Editing a minibinder against GlpE

The target is the thiosulfate sulfurtransferase GlpE from Gammaproteobacteria.

Target sequence: MKKFSTVTVTGMPELLAADDALLLDCRLLRDYREGHIENAMHAHDDLVESLIKKADKATPLVIYCYHGHSSEHLAELFGNFGFQNVYSVEGGYARWLESRPPA

Starting binder sequence: MSKKEELKEIKKEMKKVLRIAREKKEQYEPGSEEGDKMMALLIKIFMSMAKDYLELEKEIENE

The predicted pose of the binder on its target:
């Protein structure tokens, strides 16, 4: 049974409009530092452990990686630890760059 | 073992860790010290595998 949902890049703003929603970037730290989606946090070990231990399980989590494949692994992890609103971004950072509105 | 086969093996081990975590969650009282330590260990193992997966995937893409 799947422990997370998928969301398109165009569907992300609605999910992120919630005051407590978190956007997580599970790409390598080097690539995150070179550029990431606005307000994204890098999903390193300590952050993931902290969220699982301390965060409200109703917190919406929107997770992306390079292309939408590896983010499903992290999304499944959060779901197995009881998070109720976990989303993996289809197409990942690559798709977001293609659809990114002008600054 | 080829890099692509290694990638598949890492994915298998990650799913195994998730299955173990799901099974162990039911064995411990929520918030117990022993349960918290075990979950923290499983999370670290999973994240290490996820990093290895990503790094190997990048190597394959760059070939």
């Amino acid at each position: 049974m799947k422990k997370f949902s998928t969301v398109t890049v165009t569907g992300m703003p609605e999910l992120l409009a919630a005051d407590d929603a978190l956007l997580l970037d599970c790409r390598l730290l080097r690539d995150y530092r070179e550029g990431h989606i606005e307000n994204a946090m890098h999903a390193h070990d300590d952050l993931v452990e902290s969220l699982i231990k301390k965060a409200d399980k109703a917190t919406p989590l929107v997770i992306y990686c390079y292309h939408g494949h590896s983010s499903e692994h992290l999304a499944e992890l959060f779901g197995n630890f009881g998070f109720q609103n976990v989303y993996s971004v289809e197409g990942g950072y690559a798709r977001w760059l293609e659809s990114r509105p002008p600054a | 073992m080829s890099k692509k086969e290694e990638l598949k093996e890492i994915k298998k081990e990650m799913k195994k860790v998730l299955r173990i975590a799901r099974e162990k969650k039911e064995q411990y009282e929520p918030g117990s010290e022993e349960g918290d330590k075990m979950m923290a260990l499983l999370i670290k193992i999973f994240m290490s595998m996820a990093k290895d997966y990503l790094e190997l995937e990048k190597e394959i893409e760059n070939e």

All structures and binding outcomes here are computed predictions, with no experiment behind them.

Each trial edits the baseline, the best binder so far, beginning with the starting sequence. In K44R+L54Y, both on the binder's second helix, Lys44 grazes the target's Asp46 and Glu49, while Leu54 nestles among its Arg27, Leu28, Cys65, Tyr66 and Ser70. Is the pair predicted to improve, impair or maintain binding? It likely impairs binding severely, leaving no reliable placement on the target. Arginine keeps the positive charge, so tyrosine crowding the leucine's pocket is the more plausible cause.

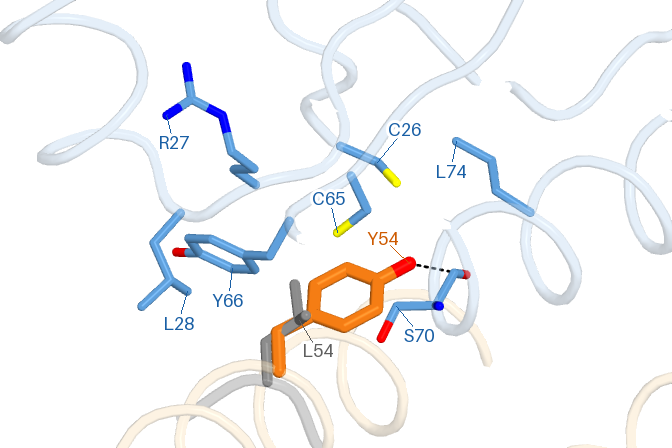
L54Y beside target Cys26, Arg27, Leu28, Cys65, Tyr66, Ser70 and Leu74, with the old side chain gray, the new one orange and target residues blue. The close-ups each come from a single predicted structure, whose polar contacts are dashed; the text follows the consensus of the predictions, so the two can differ.

K11S+L18H edits the first helix, where Lys11 rests on target His73 and Leu18 on target Glu76 and Leu77. Does this variant lose predicted affinity? No, affinity is about preserved, and the baseline stays. Ser11 hydrogen-bonds to His73, while His18 keeps the leucine's partners and hydrogen-bonds to target His73 and Asn80. These polar contacts may only repay the cost of shedding water.

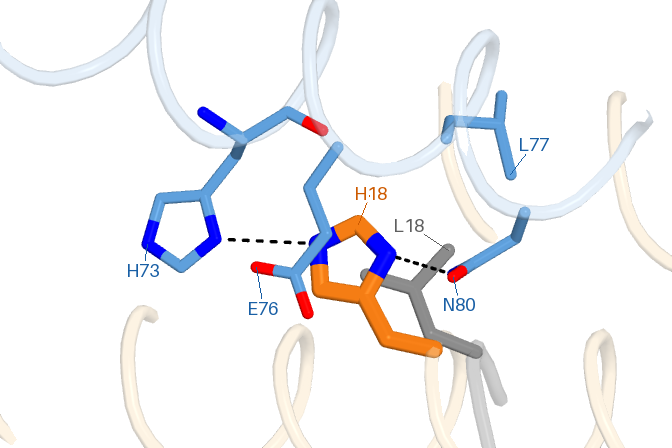
L18H with target His73, Glu76, Leu77 and Asn80.

M47I+E57M+E61D changes the second helix. Met47 lies against target Asp45, Val48 and Leu74, while Glu57 and Glu61 skim target Ser70 and His67, respectively. What is the expected outcome? Probably much weaker binding, with no dependable bound structure. Short, branched isoleucine may lack methionine's flexible reach, although the other edits could contribute.

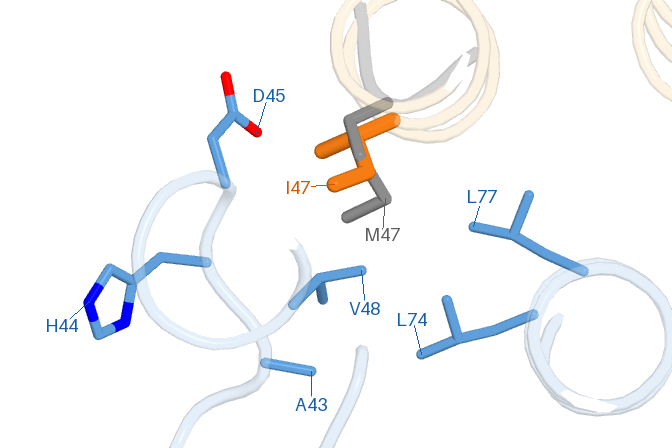
M47I laid onto the earlier design's pose, with target Ala43, His44, Asp45, Val48, Leu74 and Leu77.

In R22Y+K25I+K44E, Arg22 hydrogen-bonds to target Asn80, Lys25 brushes the target from Asn80 to Gly82, and Lys44 is near its Asp46 and Glu49. Would dropping this variant mean missing a better binder? No, predicted binding declines sharply and the placement becomes uncertain. Glu44 would face like charges, and tyrosine may not reproduce the arginine's hydrogen bond.

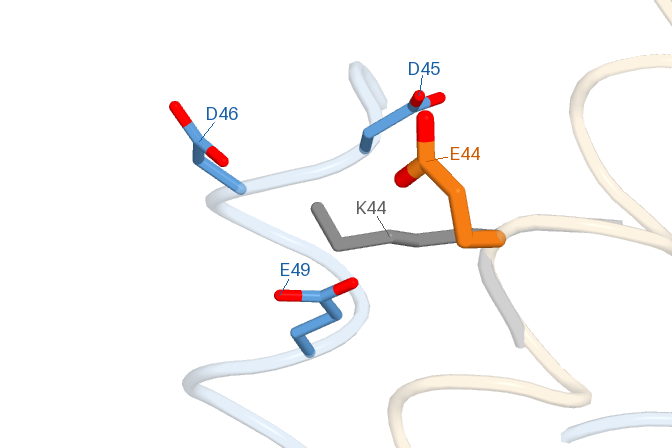
K44E laid onto the earlier design's pose, with target Asp45, Asp46 and Glu49.

K44H+E55F+K58I replaces Lys44 beside the target's acidic patch, Glu55 on target Leu28, and Lys58, which forms a salt bridge with target Asp31 and leans on Tyr66. Is this likely to harm binding? Yes, likely a great deal, and no trustworthy complex emerges. Isoleucine cannot form the salt bridge and histidine is mostly uncharged, so lost charge pairing may be responsible.

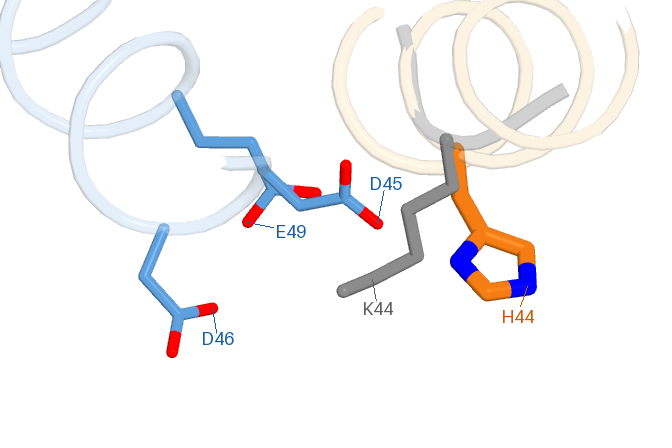
K44H laid onto the earlier design's pose, with target Asp45, Asp46 and Glu49.

F46T+M47W+E61H alters the middle and end of the second helix. Phe46 covers target His73 and Leu77, Met47 meets target Asp45, Val48 and Leu74, and Glu61 grazes target His67. Would this count as affinity maturation? No, modelled affinity erodes badly, and the binder finds no clear position. Threonine may leave a gap while tryptophan overfills the space next door.

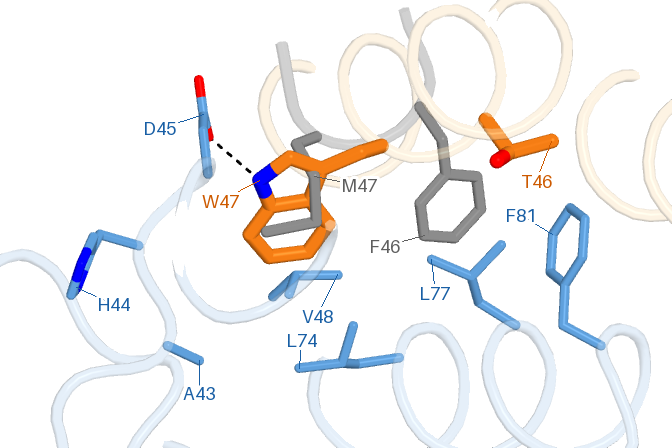
M47W and F46T with target Ala43, His44, Asp45, Val48, Leu74, Leu77 and Phe81.

M39R+F46M+L54M spans the second helix, from Met39 on target Phe81, through Phe46 on target His73 and Leu77, to Leu54 in the pocket by target Leu28. Should binding improve, worsen or hold? It likely worsens. Arg39 touches target Ile52 and Phe81 but sits near the like-charged Lys53. Met46 loses His73, and Met54 trades target Leu28 and Cys65 for Cys26. Repulsion and a poorer fit could both matter.

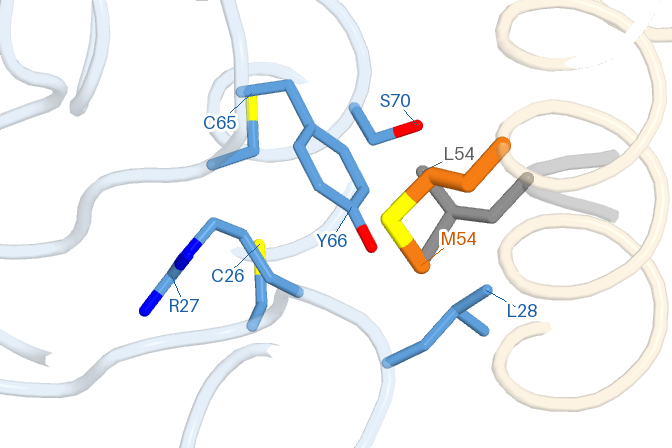
L54M with target Cys26, Arg27, Leu28, Cys65, Tyr66 and Ser70.

L18G+L54F+E55A replaces Leu18, on target Glu76 and Leu77, along with Leu54 and Glu55, which both touch target Leu28. Does the variant lose predicted affinity? Yes, a large amount, and its docking is unresolved. Glycine removes a side chain and tends to loosen helices, while phenylalanine, like tyrosine, may be too bulky at position 54.

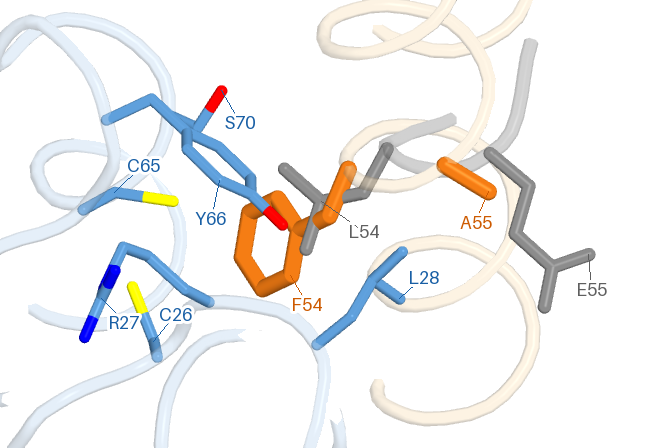
L54F and E55A with target Cys26, Arg27, Leu28, Cys65, Tyr66 and Ser70.

L18I+E61V again changes the leucine on target Glu76 and Leu77, plus the glutamate that skims target His67. What is the expected outcome? Probably unchanged binding, so the baseline stays. Ile18 keeps both partners and adds target Asn80, while Val61 makes no lasting contact. Position 18 seems to accept another medium-sized side chain, and Glu61 appears dispensable.

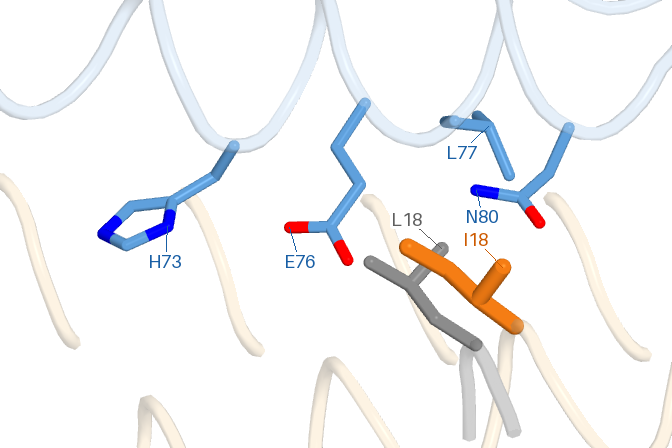
L18I with target His73, Glu76, Leu77 and Asn80.

M39N+A40D+I43L falls early in the second helix. Met39 touches target Phe81, Ala40 grazes target Glu49, and Ile43 sits against target Glu49, Ile52 and Phe81. Would setting it aside forfeit a better binder? No, predicted binding falls steeply, with no credible docked arrangement. Asparagine is a poor partner for Phe81, and Asp40 would put a negative charge beside Glu49.

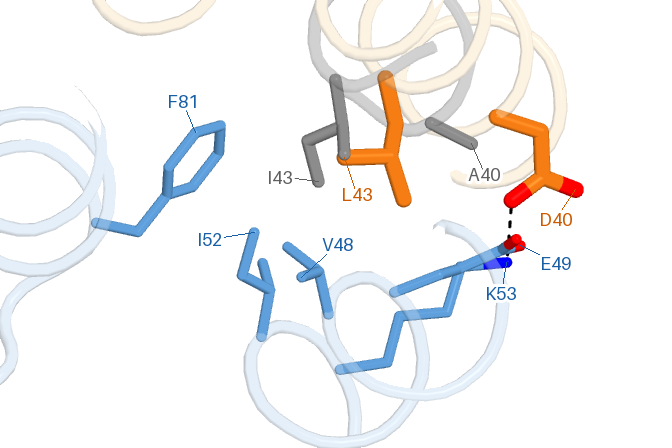
I43L and A40D with target Val48, Glu49, Ile52, Lys53 and Phe81.

K11Q+L18F+I43G involves Lys11 on target His73, Leu18 on target Glu76 and Leu77, and Ile43 on target Glu49, Ile52 and Phe81. Is it likely to be harmful? Yes, likely very harmful, and the bound geometry is uncertain. Glycine would remove the hydrophobic packing at position 43, and phenylalanine may crowd position 18.

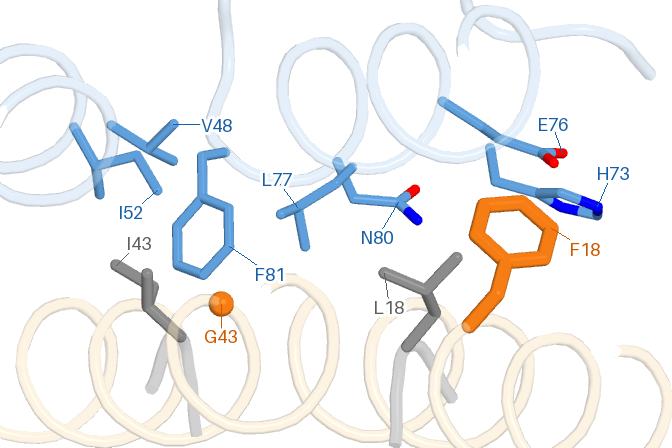
L18F and I43G with target Val48, Ile52, His73, Glu76, Leu77, Asn80 and Phe81.

K11Q+Y53R changes one residue on each helix, both resting on target His73. Does it mature affinity? No, predicted affinity erodes, though less drastically than in the previous trial, and the placement is unreliable. His73 may prefer an aromatic neighbour to arginine, but the glutamine's share is unknown.

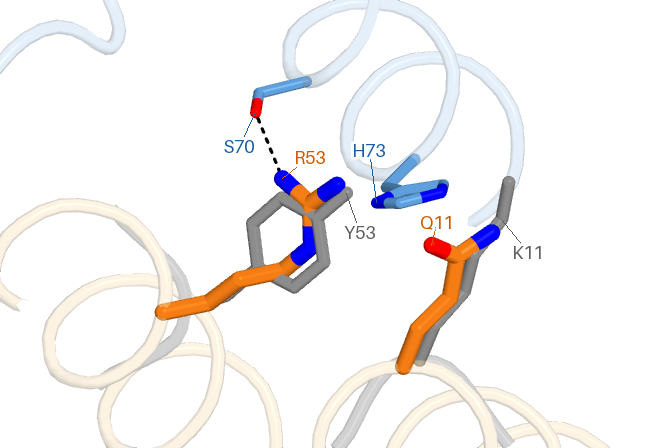
Y53R and K11Q with target Ser70 and His73.

R22H+K44N+L54V replaces the arginine bonded to target Asn80, the lysine near target Asp46 and Glu49, and the leucine in the pocket by target Tyr66. Is binding expected to rise, fall or hold? It likely falls. His22 only grazes Asn80, Asn44 only grazes target Asp45, and Val54 keeps just target Leu28 and Tyr66. The shorter side chains probably reach too little of the surface.

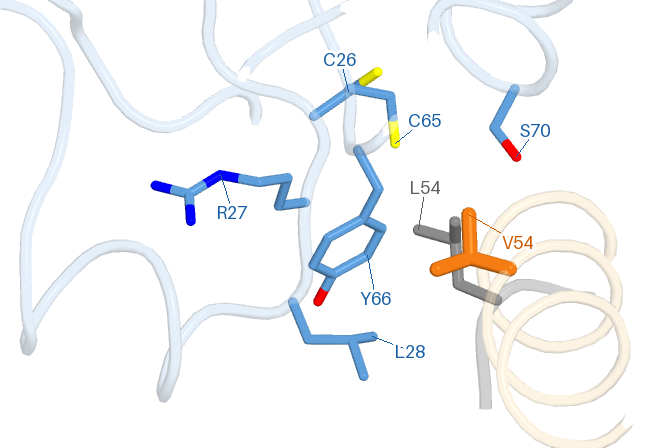
L54V with target Cys26, Arg27, Leu28, Cys65, Tyr66 and Ser70.

L18S+K25R+E57D changes Leu18, on target Glu76 and Leu77, and two lightly engaged residues, Lys25 near target Asn80 and Glu57 near target Ser70. Is modelled affinity lost? Yes, heavily, and no convincing complex forms. The latter two edits conserve charge, which casts suspicion on serine being too small to cover Leu77.

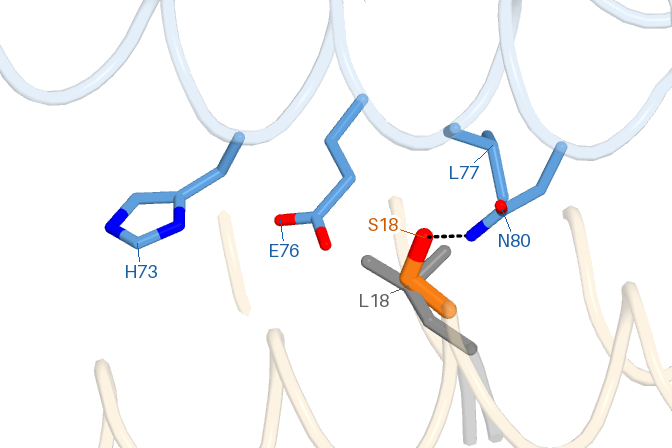
L18S with target His73, Glu76, Leu77 and Asn80.

I43L+K44E edits neighbours, with Ile43 against target Glu49, Ile52 and Phe81, and Lys44 near target Asp46 and Glu49. What outcome is expected? Probably greatly diminished binding, with the binder's position left in doubt. Repulsion of Glu44 is a likely reason, but I43L has also appeared in another heavy loss, so its altered branching may matter too.

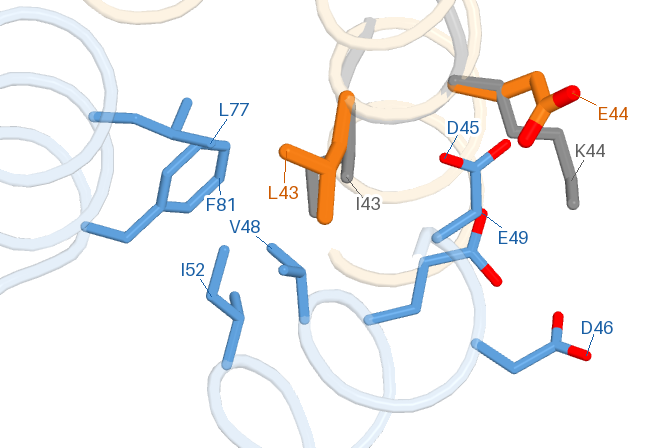
I43L and K44E laid onto the earlier design's pose, with target Asp45, Asp46, Val48, Glu49, Ile52, Leu77 and Phe81.

L18Y+A40K+Y53V replaces Leu18 on target Glu76 and Leu77, Ala40 near target Glu49, and Tyr53 on target His73. Would discarding it mean overlooking a better binder? No, predicted binding drops markedly, without a dependable placement. Lys40 could in principle pair with Glu49, but a large ring at position 18 and the loss of one at 53 may outweigh that.

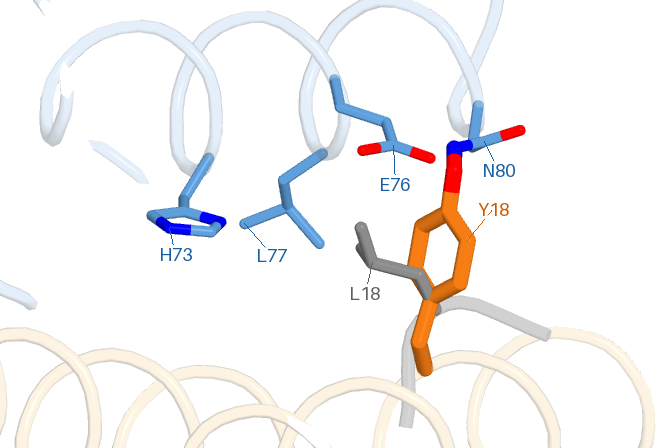
L18Y with target His73, Glu76, Leu77 and Asn80.

E29P+A50F changes Glu29, in the loop between the helices, and Ala50, on the second helix. Neither has a lasting target contact. Is this likely to harm binding? No, it is likely very beneficial, and both edits enter the baseline. Phe50 lies against target Cys26, Ser70 and His73, apparently filling space that alanine left empty. Pro29 stays off the target but may stiffen the loop, and the two effects cannot be separated.

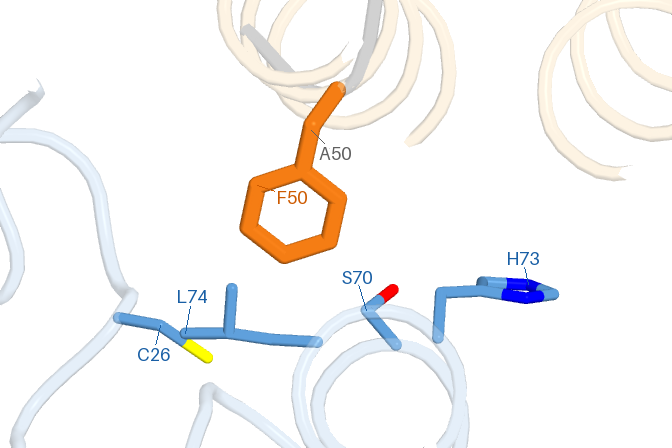
A50F with target Cys26, Ser70, His73 and Leu74.

E13Q+K16R+E26K changes first-helix residues of this new baseline that make no sustained contact with the target. Would it count as affinity maturation? Yes, predicted affinity improves, by less than in the previous trial, and all three edits are kept. The new residues also stay clear of the target, while binder Leu18 gains target Asn80 and binder Ala21 loses target Phe81. These contacts do not explain the gain, though a more positive binder might suit the target's acidic residues.

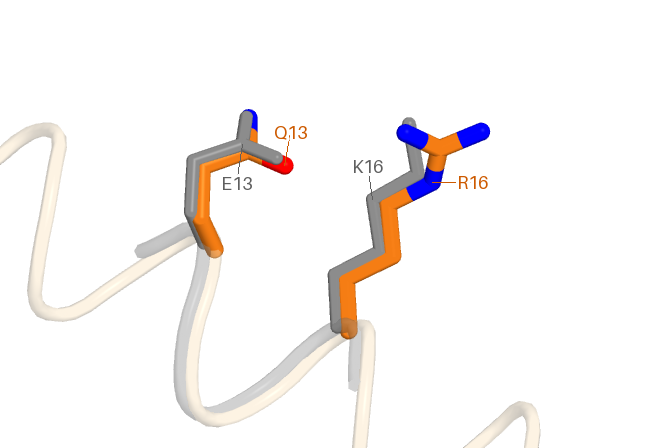
E13Q and K16R, with no target residue close enough to be drawn.

The best design carries E13Q+K16R+E26K+E29P+A50F. It is predicted to bind far better than the start, with a confidently modelled interface.

Final binder sequence: MSKKEELKEIKKQMKRVLRIAREKKKQYPPGSEEGDKMMALLIKIFMSMFKDYLELEKEIENE

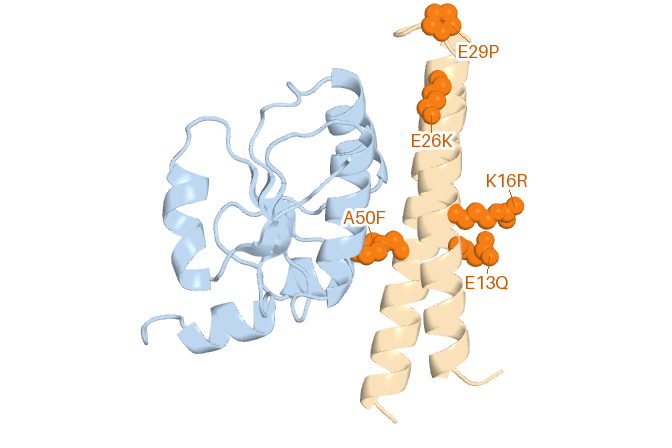
The final complex, with the target pale blue, the binder pale orange and the side chains that differ from the start as orange spheres.

For this target, the predictions favor a closely fitted hydrophobic stripe on the binder's second helix. Met39 and Ile43 cover target Phe81, Met47 reaches target Val48 and Leu74, aromatic residues at 46, 50 and 53 surround target His73, and Leu54 fits between target Leu28 and Tyr66. On the first helix, position 18 suits a medium-sized side chain over target Leu77, such as leucine, isoleucine or histidine.

Around this core, the predictions favor complementary polar groups. In the final model, binder Lys15, Lys44, Glu55 and Lys58 pair with target Glu76, Glu49, Arg30 and Asp31, respectively, while binder Arg22 and Glu57 hydrogen-bond to target Asn80 and Ser70. They disfavor acids at binder positions 40 and 44, tiny residues or six-membered rings at 18, rings at 54, and replacing the established hydrophobic residues of the stripe. Because edits always came in groups, each single-position preference remains an inference.